A histidine on a loop was the landmark of this site: its ring can both pack and form hydrogen bonds, and the starting binder met this residue with backbone and side chain alike. The target was an SRPBCC family protein from Actinomycetes, and the design was a 74-residue minibinder. All structures and binding effects described here came from computation, not measurement.

Target sequence: MRVQLTGHVNVPQPATDSLQLFTPRGEERWVPGWKPRFPEPAPDDTAPGTVFETTGHGETTTWVVIDRTPDRVSYARVTPGSRAGTVTVQARDTTVEVTYDLTALSAAAEPALEEFAAGYGDFLKGWEAAIAEAGLA

Starting binder: SEEERELYRRAMREFYEKYMNPGGFPVEFDPETVEDDIEELEEFLEYLEKAGFPDSFINQVKFVLRLARRIRDQ

Modelled complex:
Amino acid sequence: MRVQLTGHVNVPQPATDSLQLFTPRGEERWVPGWKPRFPEPAPDDTAPGTVFETTGHGETTTWVVIDRTPDRVSYARVTPGSRAGTVTVQARDTTVEVTYDLTALSAAAEPALEEFAAGYGDFLKGWEAAIAEAGLA
Amino acid sequence: SEEERELYRRAMREFYEKYMNPGGFPVEFDPETVEDDIEELEEFLEYLEKAGFPDSFINQVKFVLRLARRIRDQ
């Protein structure tokens, strides 16, 4: 099973400056439980090739920065036995466009991926709310 | 009100800490214990609906509850 999910998040203007909220260290400011660990020192946490890990509920996800431009940041990510794919954040005029492209790595992961897909719009609304709650909007 | 916003913050934080992985992906439920999670989510959802929480948060709870029920019924 593979899903490709695209939606928008309203962000402070200009949207290119708001991309800093969607970096490993930027997300610490507003994402509950987000604690990126860098196996190697990463002064620039979005330099292409940078690796970091996040852990929650017995899972560890490995992230690799694929690309970073003034208006775009993208990541590959793998949660072994569950799901793998990419996350891309693209600045648009007054929003960022967020694309999750995920493949289930097991049949057991498919129900969670289906519910994530069904709730994707509400998930992104949750990002807007969390950013605002952190005083960043 | 300020108290309503504080209740919202606490409810969101507790839900995310218990039922969501970092980045907002739902946890993998254990079929042997998922019935307790279902009962807790059903009670929480009833509270949220009566208290008039935002639909986007209520819907996230509903998706996680639907996942838990699917795991129970496998």

The binder's first helix and the loop after it reached that histidine, His57. From the same loop, Phe25 lay against target Arg83, Ala112, Leu113 and Phe116, while the third helix ran along the target's helical surface from Pro111 to Lys125. Each variant was built on, and compared with, the best design so far, called the template.

The F25E variant was predicted to bind far more weakly than the template. Binder Phe25 had rested among mostly nonpolar target side chains, and with glutamate there the binder could not be placed reliably. Burying a carboxylate probably cost more than any attraction to target Arg83 could repay.

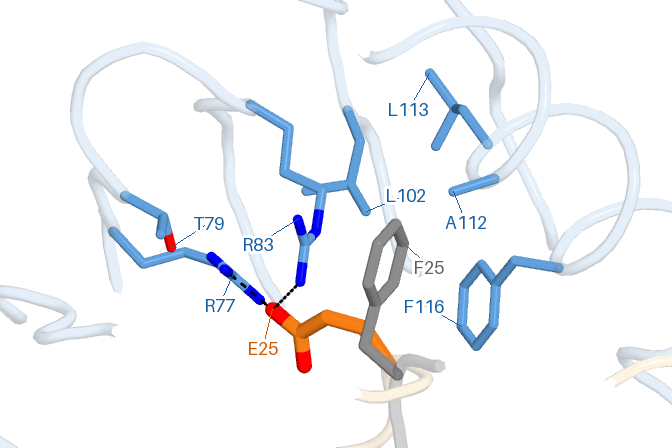
F25E near target Arg83, Ala112, Leu113 and Phe116, with the old side chain gray, the new one orange and target residues blue. Only one of the repeated predictions is pictured each time, with dashes for its possible hydrogen bonds; the text follows the consensus of the predictions, so the two can differ.

Modelled binding after R9Q/F25Y/L67M/Q74K was far worse than that of the template. The mutations removed the charge that paired binder Arg9 with target Glu133, added a hydroxyl to Phe25, made the side chain at 67 more flexible and changed a terminal residue that only grazed target Pro111. No dependable complex emerged, and no single mutation could be blamed.

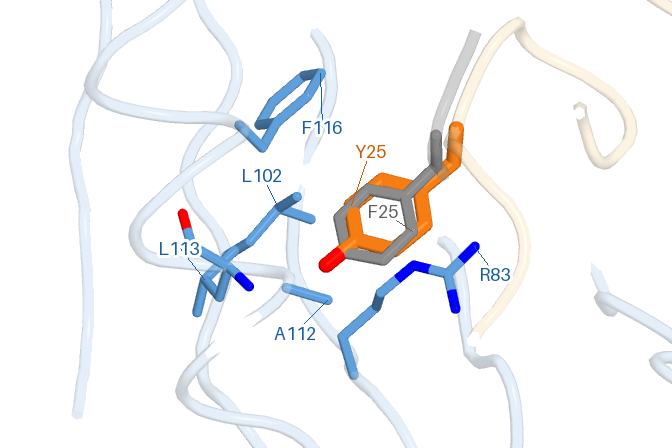
F25Y beside target Arg83, Leu102, Ala112, Leu113 and Phe116.

G23N/F25I/E28Q/Q60F amounted to a large predicted downgrade. Binder Gly23 had skimmed target Trp34, Phe123 and Trp127, perhaps with little room for a side chain, and isoleucine could not reproduce the flat ring of Phe25. Glu28 also lost its charge, and Gln60 turned aromatic beside target Asp122. The binder's position became uncertain, leaving these effects unresolved.

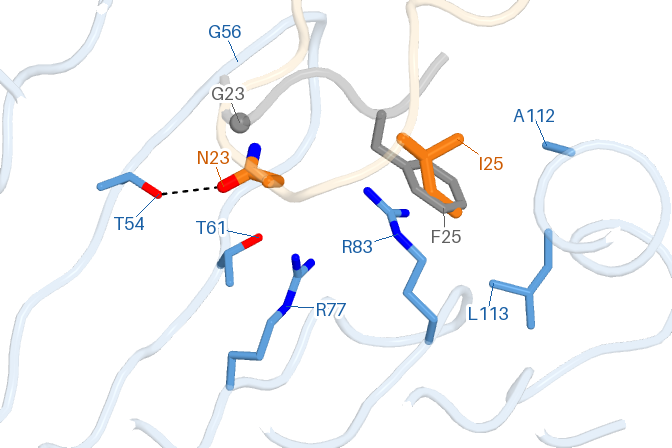
G23N and F25I with target Gly56, Arg77, Arg83, Ala112 and Leu113.

The computed outcome for L67R, relative to the template, was a heavy loss. In the binder's third helix, Leu67 had covered target Pro111, Ala112 and Glu115. Arginine might seem a match for that glutamate, but it gave no credible binding arrangement, suggesting that the patch called for compact nonpolar packing.

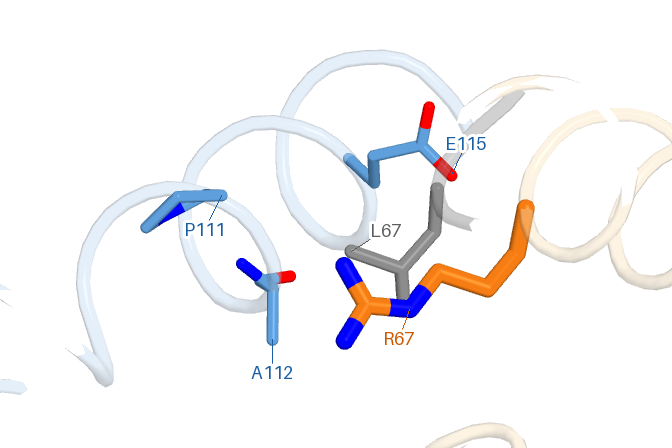
L67R facing target Pro111, Ala112 and Glu115.

The Y16K/M20A/N21T/F25Y variant was expected to show much weaker binding than the template. Binder Tyr16 had brushed target His57, the Met20 backbone had hydrogen-bonded to it, and Asn21 had bonded to target Glu59. Changing these along with Phe25 may have disturbed the whole loop, though the model was too uncertain to show how.

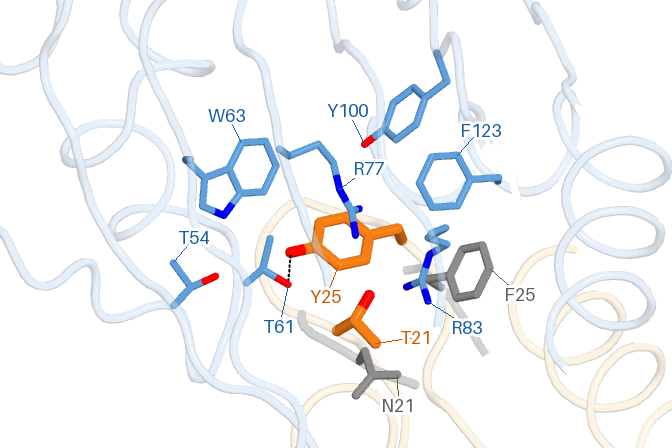
F25Y and N21T with target Trp63, Arg77, Arg83, Tyr100 and Phe123.

Predicted binding after E28P was better than that of the template. Glu28, in the binder's loop, had held a negative charge close to target Glu59, whereas proline packed against that residue. Relief of repulsion and a stiffer loop were both plausible reasons. Elsewhere, binder Gln60 gained packing with target Phe123, and binder Ser56 lost its contact with Asp122. This variant became the template.

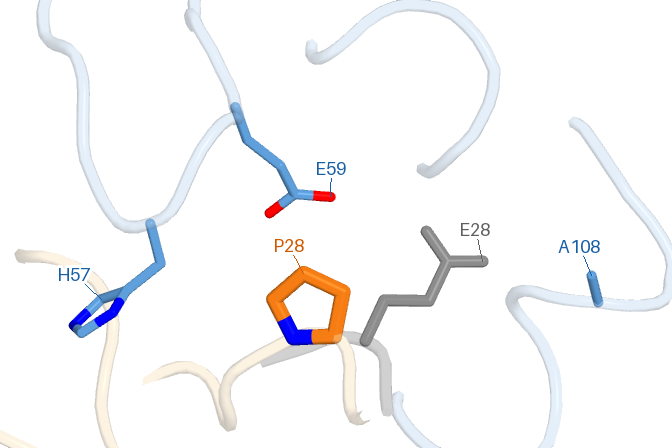
E28P near target His57, Glu59 and Ala108.

N21Q was best read as a neutral mutation for predicted binding. The longer amide kept the loop's hydrogen bond to target Glu59 and its packing against His57, and it also reached Gly56, bonding to the backbone there. Meanwhile, binder Met12 lost touch with target Ala129. The added contacts brought no net benefit, so the template kept Asn21.

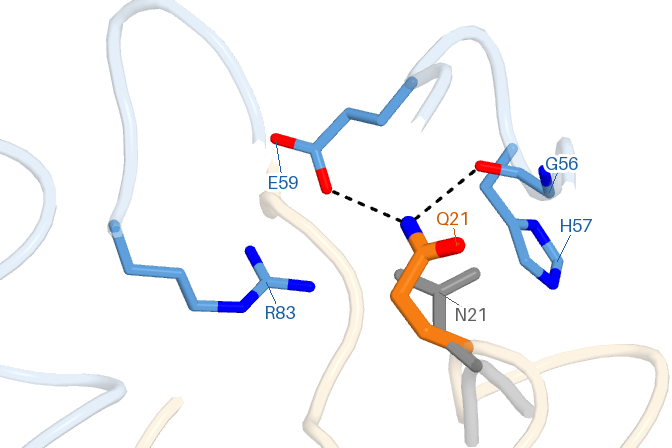
N21Q with target Gly56, His57, Glu59 and Arg83.

Against the template, the modelled result for F25D was a severe loss. Aspartate removed the ring that had lain against target Leu113 and Phe116, and no trustworthy complex remained. As with glutamate, the likely trouble was a charge that needs water, placed in largely hydrophobic surroundings.

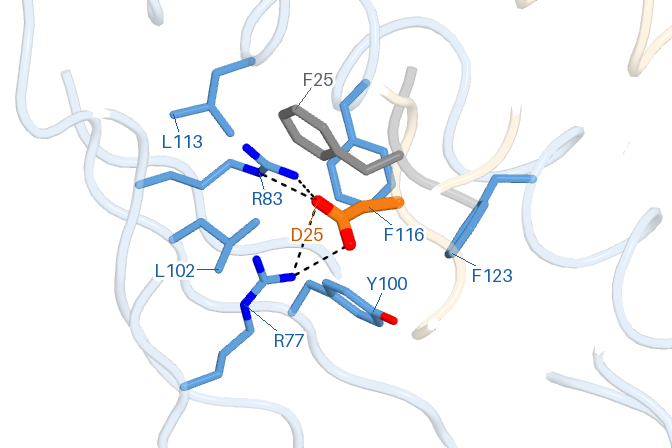
F25D among target Arg83, Leu102, Leu113 and Phe116.

The P28Y variant was predicted to bind more weakly than the template. Tyrosine gave up the packing against target Glu59 and made only glancing contact with Ala108. Binder Pro22 and Phe63 picked up target Gly56 and Asp122, respectively, but Gln60 lost Phe123. Since tyrosine is also uncharged, proline's shape or rigidity probably mattered in its own right, and Pro28 stayed.

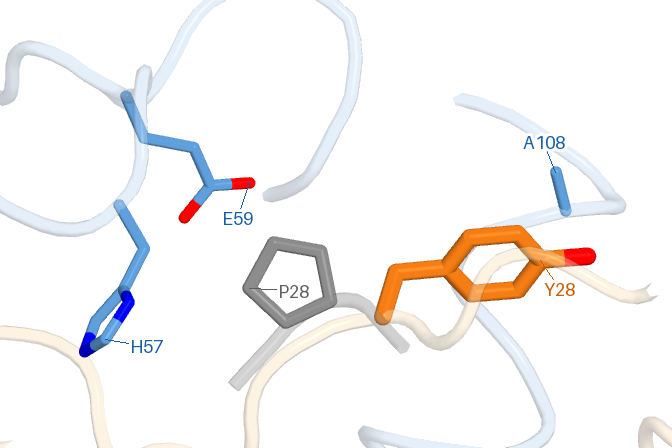
P28Y near target His57, Glu59 and Ala108.

Computed binding after L67F was far worse than that of the template. Phenylalanine preserved the hydrophobic character of binder Leu67, yet the binder no longer settled convincingly on the target. The surface formed by target Pro111, Ala112 and Glu115 apparently selected for size and shape as well.

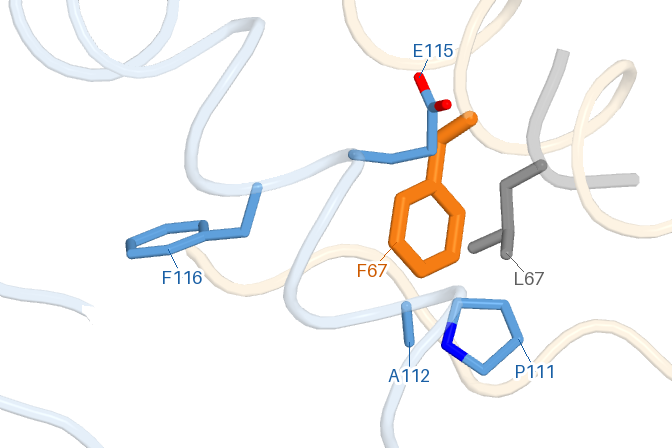
L67F beside target Pro111, Ala112, Glu115 and Phe116.

P26Q counted as a major downgrade in the predictions. Binder Pro26 had leaned on target Phe116, and with glutamine no reliable placement was found. Because proline restricts the backbone, it may also have held neighbouring Phe25 in position, a job that a flexible polar residue would do poorly.

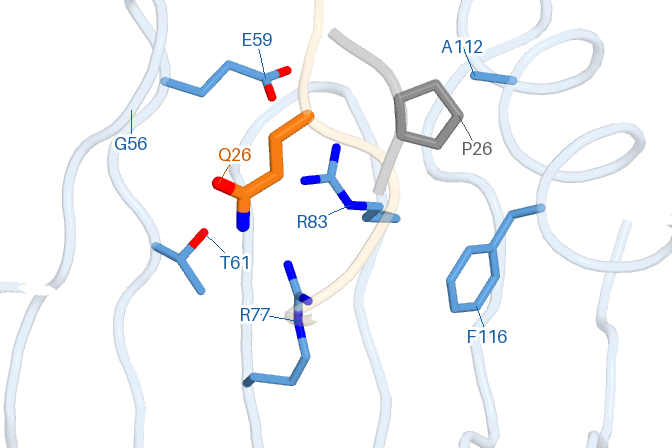
P26Q, laid onto the earlier design's pose, with target Arg83, Ala112 and Phe116.

The predicted outcome for M12Y/M20P/F25Y/G52K was a large loss relative to the template. Binder Met12 had touched target Ala129, Met20 had met His57 and Phe123, and Gly52 had no lasting partner. The new complex was too uncertain to interpret. Tyrosine at 25 had again appeared in a poor variant, but always in company, so its own effect was unknown.

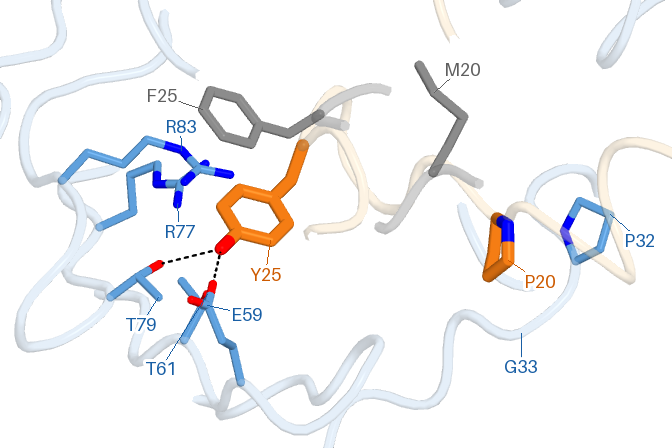
F25Y and M20P with target Pro32, Gly33, Glu59 and Arg83.

The Y16F/M20E/L67S/R70E variant was expected to bind far less well than the template. Binder Arg70 had formed salt bridges with target Glu114 and Glu115, so reversing its charge presumably brought repulsion. The variant also shrank Leu67, put an acid at 20 near target Phe123 and removed the Tyr16 hydroxyl. It had no well-defined binding mode, and the damage could not be apportioned.

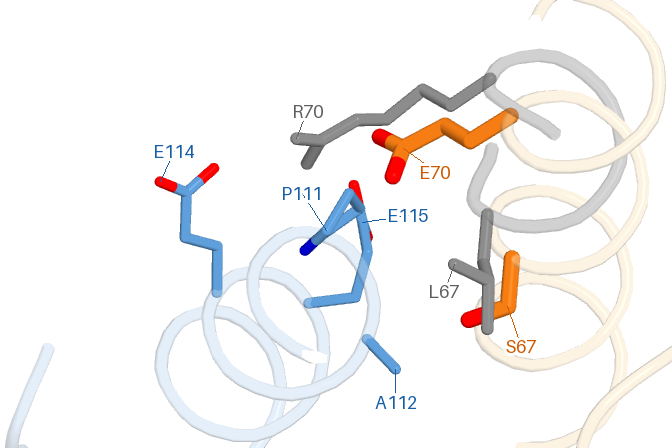
R70E and L67S facing target Pro111, Ala112, Glu114 and Glu115.

Modelled binding after M20P alone was far worse than that of the template. Binder Met20 had offered a backbone hydrogen bond to target His57 and packing against Phe123. Proline lacks an amide hydrogen and limits backbone angles, and either property could explain why the binder lost its defined position. This mutation might by itself have accounted for the earlier loss with M12Y/M20P/F25Y/G52K.

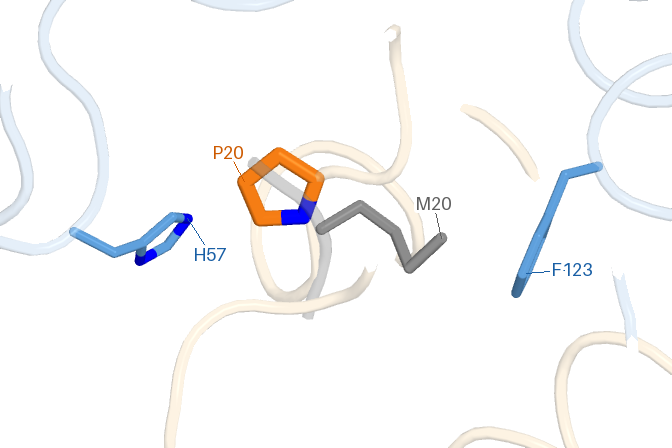
M20P, laid onto the earlier design's pose, with target His57 and Phe123.

R66K came out as a neutral mutation for computed binding. From the binder's third helix, lysine kept both the packing and the salt bridge that arginine had made with target Glu115. A positive charge on a long side chain seemed sufficient here, and the template retained Arg66.

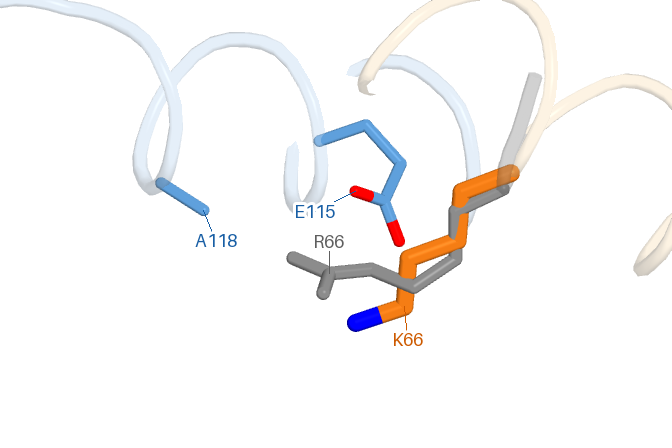
R66K beside target Glu115 and Ala118.

With the template as the reference, N59Y produced a steep predicted loss. Binder Asn59, also in the third helix, had sat against target Asp122. A bulky ring may not have fitted where the small amide did, but there was no dependable structure in which to check this.

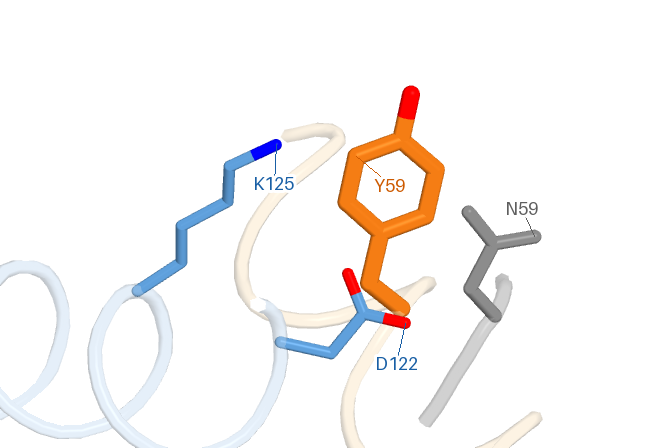
N59Y near target Asp122 and Lys125.

The S56F variant was predicted to bind far more strongly than the template. Binder Ser56 had reached only target Lys125, whereas phenylalanine spread across Asp122, Lys125, Gly126 and Ala129. Glycine and alanine leave a low, open patch on a helix, which probably suited a flat ring. Binder Asn59 also gained a hydrogen bond to target Asp122, and Pro22 met target Gly33. Binder Met12 and Asn21 lost their packing with Ala129 and His57, and Gln60 lost its bond to the Asp122 backbone. Phe56 joined Pro28 in the template.

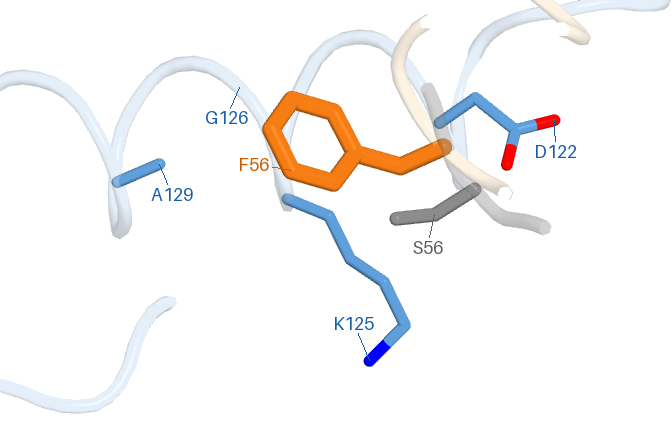
S56F with target Asp122, Lys125, Gly126 and Ala129.

Computed binding after M12R/N21Q/V27A/F63Y was better than that of the template. In the binder's first helix, Met12 had been left without a steady partner, while arginine formed a salt bridge with target Glu133 and a hydrogen bond to the Gly126 backbone. Binder Gln21 kept its bond to target Glu59, adding one to the Gly56 backbone and packing against His57. Ala27 still touched target His57, Tyr63 still covered Ala118 and Gly119, and the backbone of binder Gly23 gained a bond to target Trp127. Arg12 was a tempting explanation, since N21Q had been neutral on an earlier template, but no variant isolated it. All four mutations were carried forward.

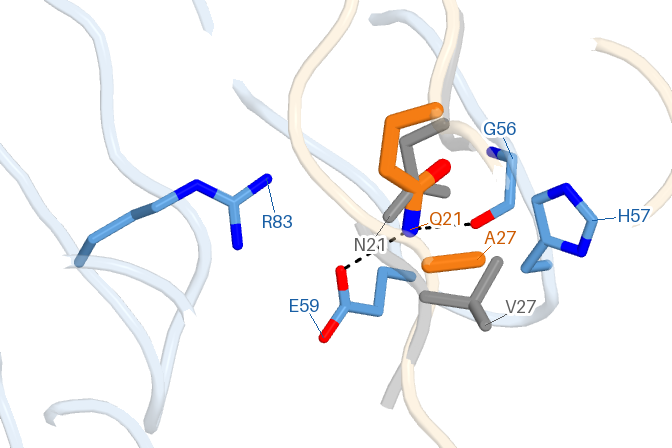
N21Q and V27A with target Gly56, His57, Glu59 and Arg83.

F56K represented a large downgrade to predicted binding. Lysine at binder position 56 kept only the contact with target Lys125, giving up Asp122, Gly126 and Ala129, and it formed no salt bridge with the aspartate. Together with the serine result, this suggested that the position rewarded broad coverage of the target helix. The template kept Phe56.

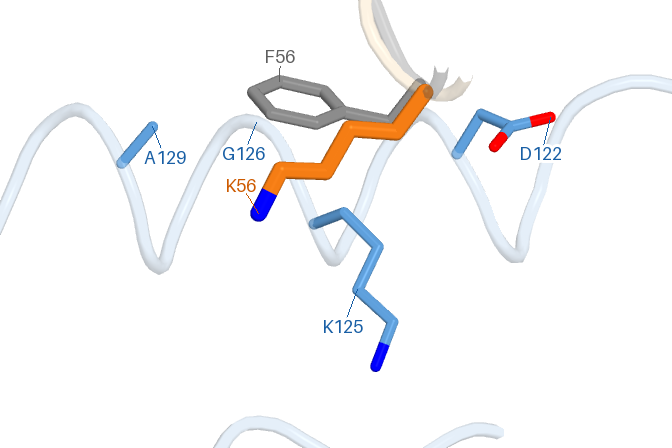
F56K with target Asp122, Lys125, Gly126 and Ala129.

The best design overall carried M12R/N21Q/V27A/E28P/S56F/F63Y. Its interface was modelled with confidence, and it was predicted to bind far better than the starting binder.

Final binder: SEEERELYRRARREFYEKYMQPGGFPAPFDPETVEDDIEELEEFLEYLEKAGFPDFFINQVKYVLRLARRIRDQ

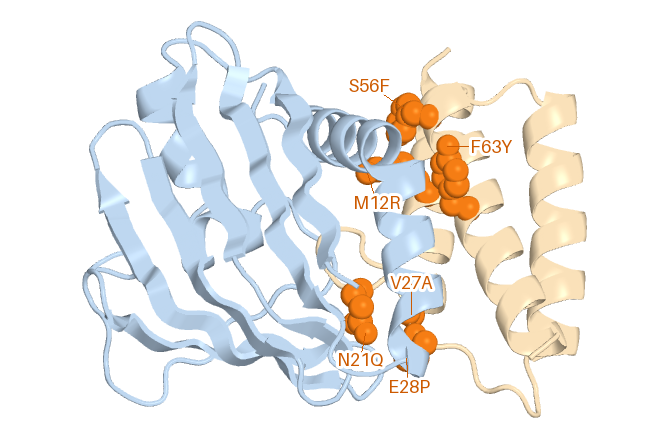
The whole final complex, with the target pale blue, the binder pale orange and side chains that differ from the start as orange spheres.

For this target, the predictions favored a binder with a well-shaped, largely nonpolar loop. That meant phenylalanine at 25 against target Arg83, Ala112, Leu113 and Phe116, proline at 26 against Phe116, and proline at 28 beside Glu59. They also favored a backbone at 20 able to hydrogen-bond with target His57, while either asparagine or glutamine served at 21.

Along the binder's third helix, they favored an aromatic ring at 56 over target Gly126 and Ala129, the clearest single improvement, along with a small amide at 59 beside Asp122 and leucine at 67 against Pro111 and Ala112. Positive side chains faced the target's glutamates: arginine or lysine at 66 for Glu115 and, on evidence from combined mutations only, arginine at 70 for Glu114 and Glu115 and at 12 for Glu133.

The choices to avoid, by the same predictions, were an acid at binder position 25, glutamate or tyrosine at 28, proline at 20, glutamine at 26, serine or lysine at 56, tyrosine at 59, and arginine or phenylalanine at 67. An added ring was favored where the target seemed to offer uncovered surface, and disfavored where a smaller side chain already fitted.